Biochemist: The target is the PWI domain of human serine/arginine repetitive matrix protein 1.

Target sequence: QLKFAECLEKKVDMSKVNLEVIKPWITKRVTEILGFEDDVVIEFIFNQLEVKNPDSKMMQINLTGFLNGKNAREFMGELWPLLLSAQENIAGIPSAFLEL

Starting minibinder: PSEIELKYRLLRIALDEIEEKIEEGELDEKRLEQGLRQFEFSIAMIERLLRERGGELSPELVRGFEEAVEMMKELYPRMEEQYERLRRERRRRQ

Co-folded model of the target and the binder:
Amino acid sequence: QLKFAECLEKKVDMSKVNLEVIKPWITKRVTEILGFEDDVVIEFIFNQLEVKNPDSKMMQINLTGFLNGKNAREFMGELWPLLLSAQENIAGIPSAFLEL
Amino acid sequence: PSEIELKYRLLRIALDEIEEKIEEGELDEKRLEQGLRQFEFSIAMIERLLRERGGELSPELVRGFEEAVEMMKELYPRMEEQYERLRRERRRRQ
């Protein structure tokens, strides 16, 4: 069942995002979902985000094969708001990462 | 590292990036306004953290946050000047 959170319809300009700061969160979150660290899945996600305007829906579709439909939807629904927040921060860092 | 120490490290990365963007003039009017508001909030929250929980933090981390606040207070007027300049230019064309 293919469901996409509304946030995935918003474009992200990765030139405004500090991806290197977000990568540790991606690694941690994927590892939590899978129960082990899978470098193939993690590198796939990194590669998808290393373009100016990543295709969020295609990312979720491809991740379904690695994570299953529910987990892929959950992960993208967490990732995309972080990216949207980061591009609105002048340092390119999600606001949630800077909250005390 | 502790959660607060990690937040400090991220803050330092953010400030270095922001200082570079201010020096290079890379920020448009919307981004400058956002940065001014973000600095105001961050300064208030850090000063509250140090006042209420400073005794729970190592002296080194306390000094680090104090230095970060000092840096933000020094950068703020530079961002404000760029913001006002761009705003005057936009209004002149209208």

Structural biologist: Every structure and every effect on binding discussed here is computed rather than measured.

Biochemist: What happens with valine in place of the binder's Ala14 in helix 1, phenylalanine in place of Leu27 in a loop, and valine in place of Gly35 in helix 2?

Structural biologist: That variant comes out far behind in the prediction. Originally, Leu27 rests against target Ile90, while Gly35 grazes that residue and Ala14 grazes target Ala91 and Ile93. Afterward, the binder cannot be placed reliably. Larger side chains may crowd this patch, but no single change can be blamed. The starting design remains our reference, the best so far.

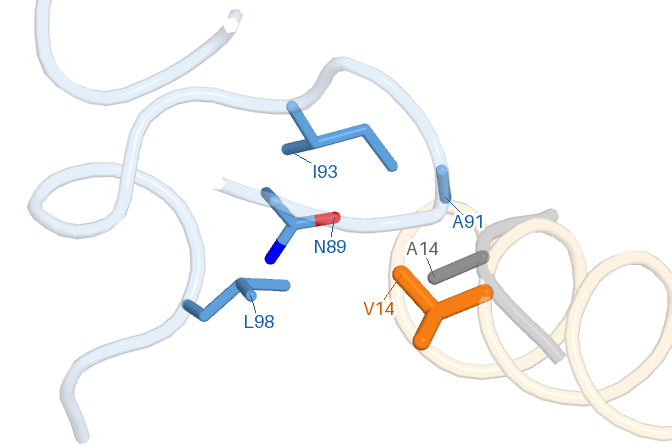
Valine in place of Ala14, with the old side chain gray, the new one orange, and target Asn89, Ala91, Ile93 and Leu98 blue. Dashes in these pictures mark polar contacts in a single prediction; only those that persist from model to model count as bonds in the text.

Biochemist: And glutamate in place of Arg37, in helix 2?

Structural biologist: It is about as likely to bind, by the model, and is not kept. Contacts shift elsewhere, but neither side chain steadily touches the target, which may be why reversing the charge matters little.

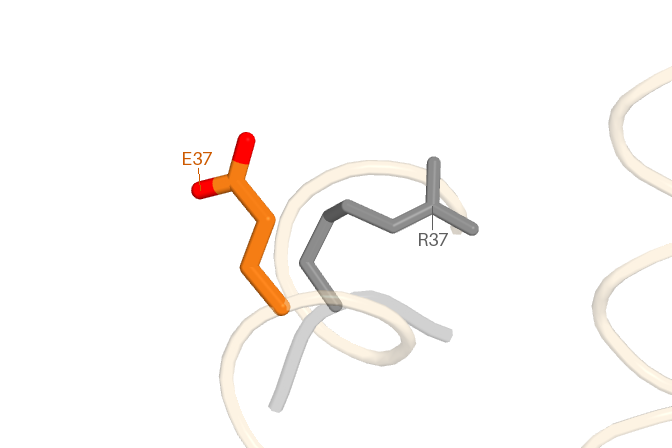
Glutamate in place of Arg37, with no target residue near enough to draw.

Biochemist: What about phenylalanine in place of neighboring Gln38?

Structural biologist: The prediction puts it about level, so the reference stands. Glutamine's hydrogen bond to the backbone of target Glu88 gives way to ring packing against target Leu98, possibly an even trade.

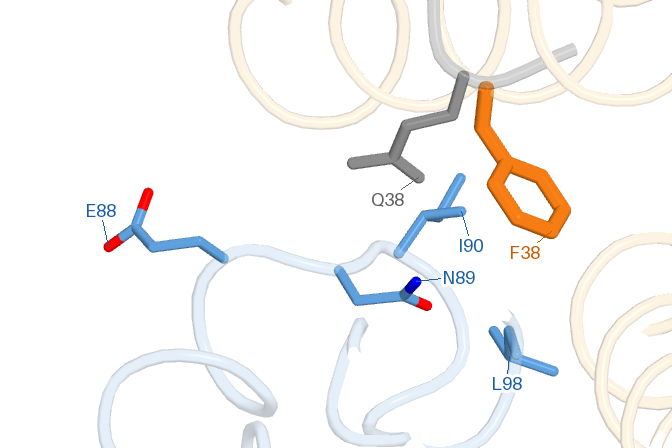
Phenylalanine in place of Gln38, with target Glu88, Asn89, Ile90 and Leu98.

Biochemist: Suppose tyrosine replaces Gln38, while in helix 1 methionine replaces Leu10 and valine replaces Lys21?

Structural biologist: By the model, that binder is less likely to bind. In the reference, Gln38 bonds to the target backbone, Leu10 lies against target Phe97, and Lys21 brushes target Ile90. The variant has no dependable placement, so new contacts cannot explain the result.

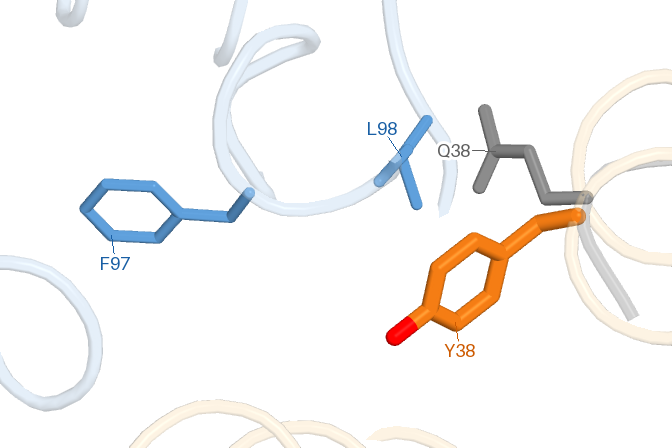
Tyrosine in place of Gln38, with the old binder overlaid on the new pose, beside target Phe97 and Leu98.

Biochemist: How about asparagine in place of Lys7 and tryptophan in place of Ile13, both in helix 1, with valine in place of Gln38?

Structural biologist: This also comes out behind in the prediction, with its position on the target uncertain. Ile13 made only glancing contacts, but Lys7 hydrogen-bonded to the backbone of target Ala96, Phe97 and Glu99. Asparagine may lack that reach, and valine's side chain cannot hydrogen-bond as Gln38 did, though the effects cannot be separated.

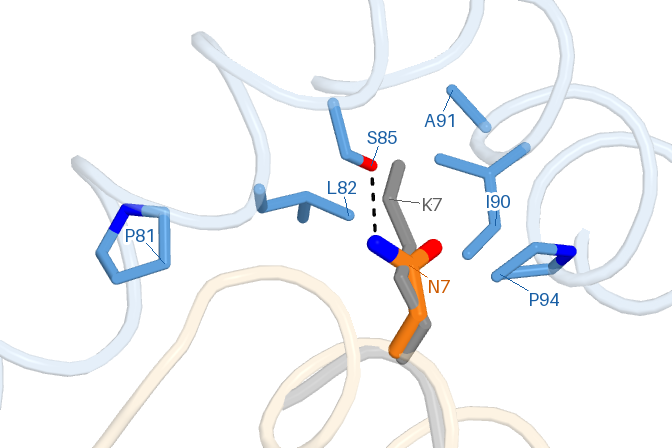
Asparagine in place of Lys7, with the old binder overlaid on the new pose, beside target Pro81, Leu82, Ser85, Ile90, Ala91 and Pro94.

Biochemist: What of valine in place of Ile13, leucine in place of Gln38, and phenylalanine in place of Leu49 in helix 2?

Structural biologist: The prediction is roughly a tie, and none is kept. Val13 settles against target Ile93, and Phe49 against target Leu100, where their predecessors made only light contact. Leu38 gives up glutamine's hydrogen bond and merely skims target Ile90. Gains and losses may cancel.

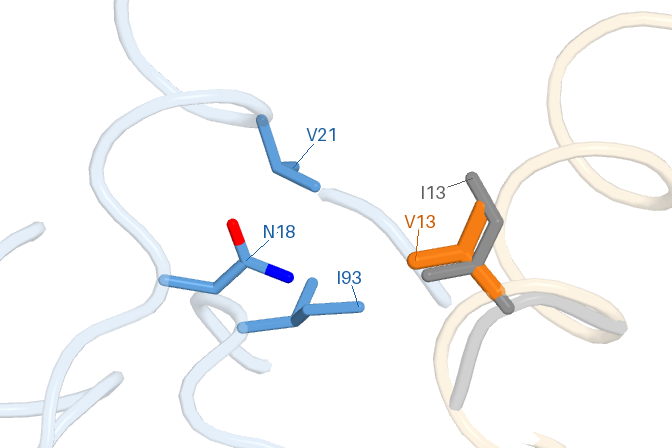
Valine in place of Ile13, with target Asn18, Val21 and Ile93.

Biochemist: And phenylalanine in place of Leu49 alone?

Structural biologist: It comes out far ahead in the prediction and becomes the reference. Leucine scarcely reached target Leu100, whereas the larger ring presses against it, and binder Met45 joins in. That suggests a better-filled hydrophobic cluster around the target leucine. It also implies that Val13, Leu38 or both offset this benefit in the previous variant.

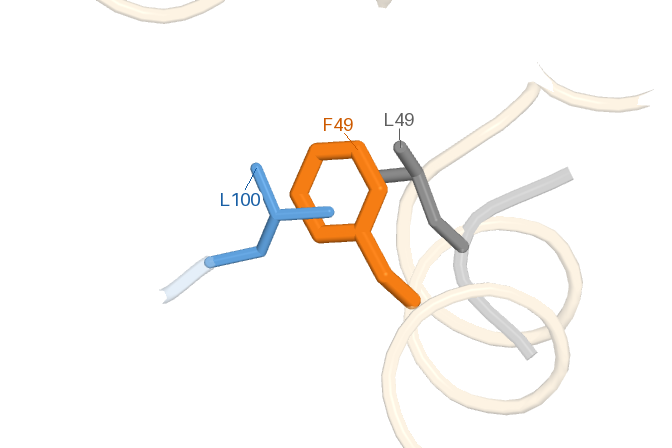
Phenylalanine in place of Leu49, with target Leu100.

Biochemist: From there, what about alanine in place of Glu17 and valine in place of Ile18, in helix 1, with glutamate in place of Gln38?

Structural biologist: That combination is less likely to bind, by the model. Val18 preserves contact with target Ile90 and Ala91, but Ala17 loses a hydrogen bond to target Asn18. In this reference, Gln38 bonds to the backbone of target Glu88 and Ile90; glutamate retains only the Ile90 bond, perhaps because it cannot donate to a carbonyl. Binder Gln34 also loses its bond to target Glu88. Any of these losses could contribute.

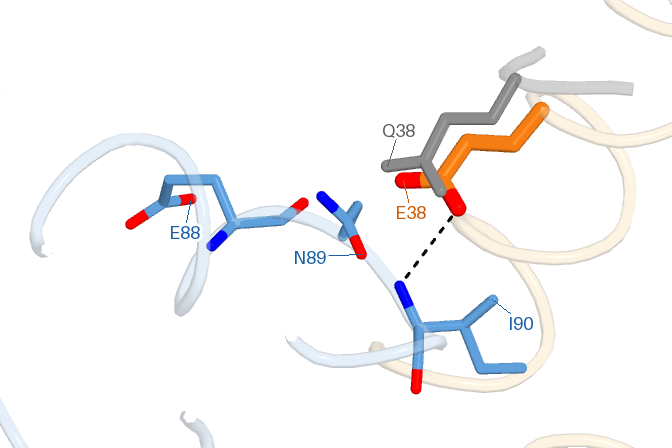
Glutamate in place of Gln38, with target Glu88, Asn89 and Ile90.

Biochemist: How does isoleucine in place of Ala14 fare?

Structural biologist: It falls behind in the prediction. Isoleucine packs against target Ala91 and Ile93, which alanine hardly reached, but binder Lys7 loses its bond to target Ala96, Leu10 leaves target Phe97, and Ile18 leaves target Ala91. The added bulk seems to shift how helix 1 sits.

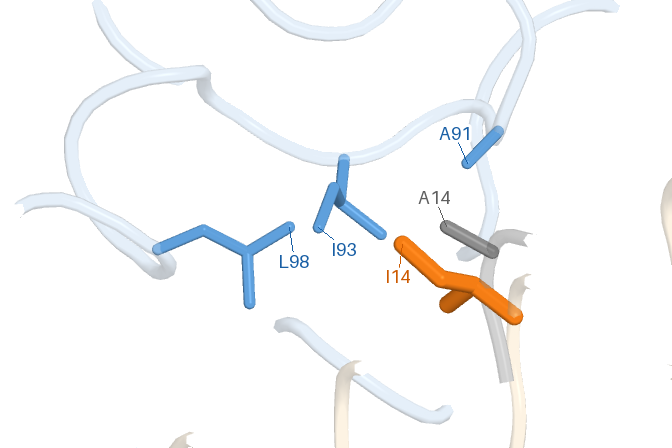
Isoleucine in place of Ala14, with target Ala91, Ile93 and Leu98.

Biochemist: And lysine in place of Ser42, in helix 2?

Structural biologist: By the model, the chance of binding is about unchanged, so serine stays. It has no lasting target contact, whereas lysine reaches the backbone of target Leu98 with a hydrogen bond. However, binder Met45 comes away from target Leu100, which may cancel the gain.

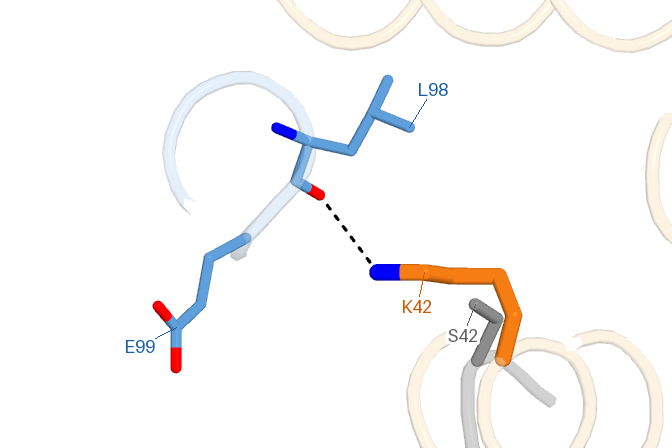
Lysine in place of Ser42, with target Leu98 and Glu99.

Biochemist: What about valine in place of Ile18, now with lysine in place of Glu80 and arginine in place of Glu81, in helix 3?

Structural biologist: This variant is more likely to bind, by the model, and becomes the reference. Val18 touches target Ile90 and Ala91 as isoleucine did, while binder Leu27 takes over from Arg31 in packing against Ile90. Positions 80 and 81 make no consistent target contact before or after. Their charge reversal might act at a distance, but the contacts do not show which change helps.

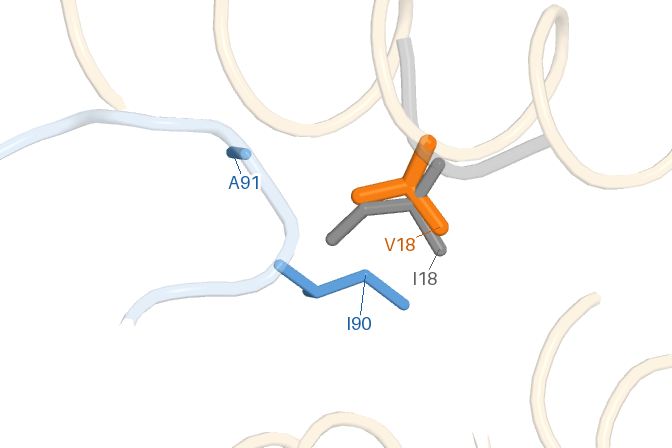
Valine in place of Ile18, with target Ile90 and Ala91.

Biochemist: Suppose methionine replaces Pro1 and serine replaces Glu26, both in loops, and valine replaces Ile46 in helix 2?

Structural biologist: The prediction puts that slightly ahead, and all three changes enter the reference. Positions 1 and 26 still have no steady hold on the target, and Val46 only brushes target Leu100, as isoleucine did. The contacts leave this small gain unexplained.

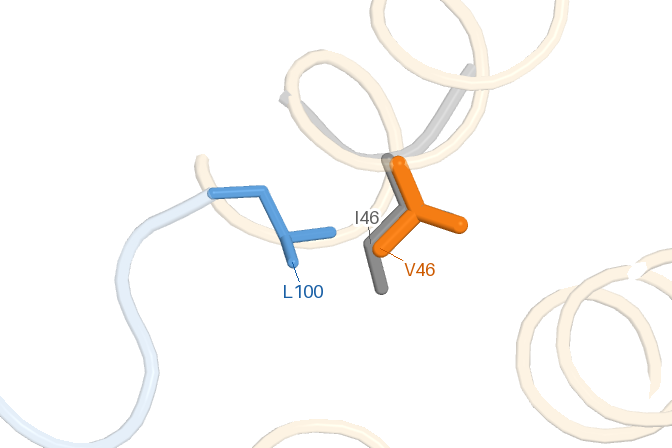
Valine in place of Ile46, with target Leu100.

Biochemist: What happens with valine in place of Ile13, tyrosine in place of Gln34 in helix 2, and arginine in place of Phe49?

Structural biologist: It is far less likely to bind, by the model. Arg49 hardly meets target Leu100, where the ring had packed. Tyr34 trades a hydrogen bond to target Glu88 for packing against target Glu88 and Asn89 and a bond to Ser95, while position 13 stays marginal. Binder Arg31 also approaches the like-charged target Lys16. Disrupting the hydrophobic cluster is a plausible cause, though it is not isolated here.

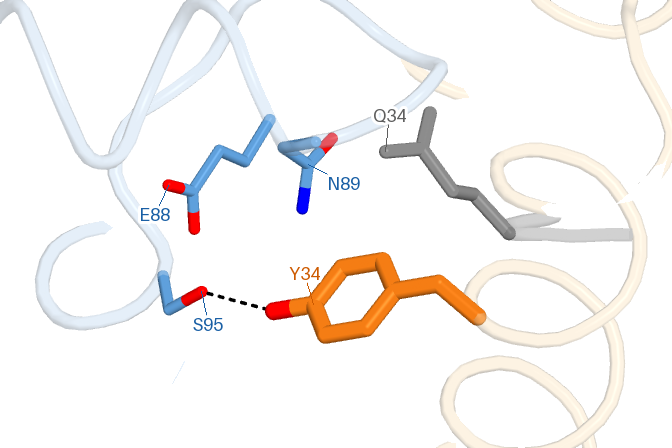
Tyrosine in place of Gln34, with target Glu88, Asn89 and Ser95.

Biochemist: And tyrosine in place of Gln34 by itself?

Structural biologist: That comes out behind in the prediction. Glutamine's amide hydrogen-bonds to target Glu88, which tyrosine here only grazes, so the bond probably matters. The setback is smaller than the previous one, suggesting that Val13, Arg49 or both added harm there.

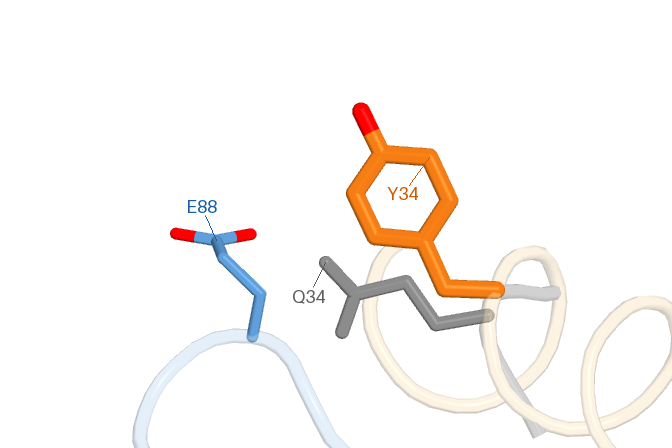
Tyrosine in place of Gln34, with target Glu88.

Biochemist: Which design is best overall?

Structural biologist: The current reference, which comes out far ahead of the start in the prediction and has a confidently modelled interface. It carries Met1, Val18, Ser26, Val46, Phe49, Lys80 and Arg81.

Its sequence: MSEIELKYRLLRIALDEVEEKIEEGSLDEKRLEQGLRQFEFSIAMVERFLRERGGELSPELVRGFEEAVEMMKELYPRMKRQYERLRRERRRRQ

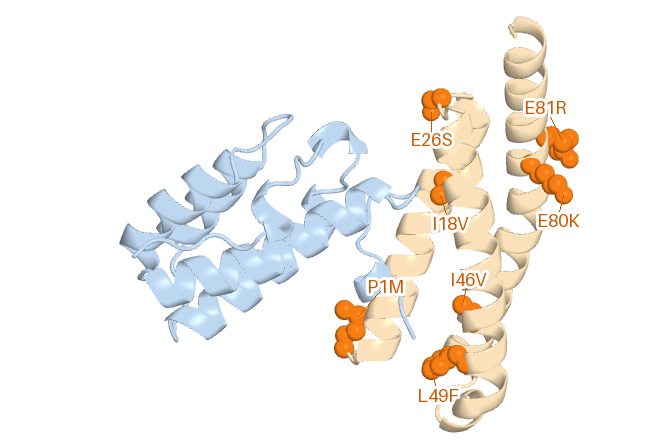
The final complex, with the target pale blue, the binder pale orange, and side chains that differ from the start as orange spheres.

Biochemist: So what does this target want from a binder?

Structural biologist: The predictions favor hydrophobic cover for target Leu100, from an aromatic ring at binder position 49, the clearest single gain, together with Met45 and Phe65. Aliphatic side chains serve the other nonpolar patches: Val18 and Leu27 around target Ile90, and Leu10 against target Val21 and Phe97.

They also favor long hydrogen-bond donors facing the target's backbone. Lys7 reaches target Ala96 and Glu99, Lys21 target Ile90, Arg31 target Gln87 and Asn89, and Gln38 target Glu88 and Ile90, although phenylalanine does about as well at position 38. Gln34 adds a bond to target Glu88.

The predictions argue against enlarging Ala14, putting tyrosine at position 34 and, less certainly, placing a charge at position 49. An added contact seems to help little when it displaces existing ones.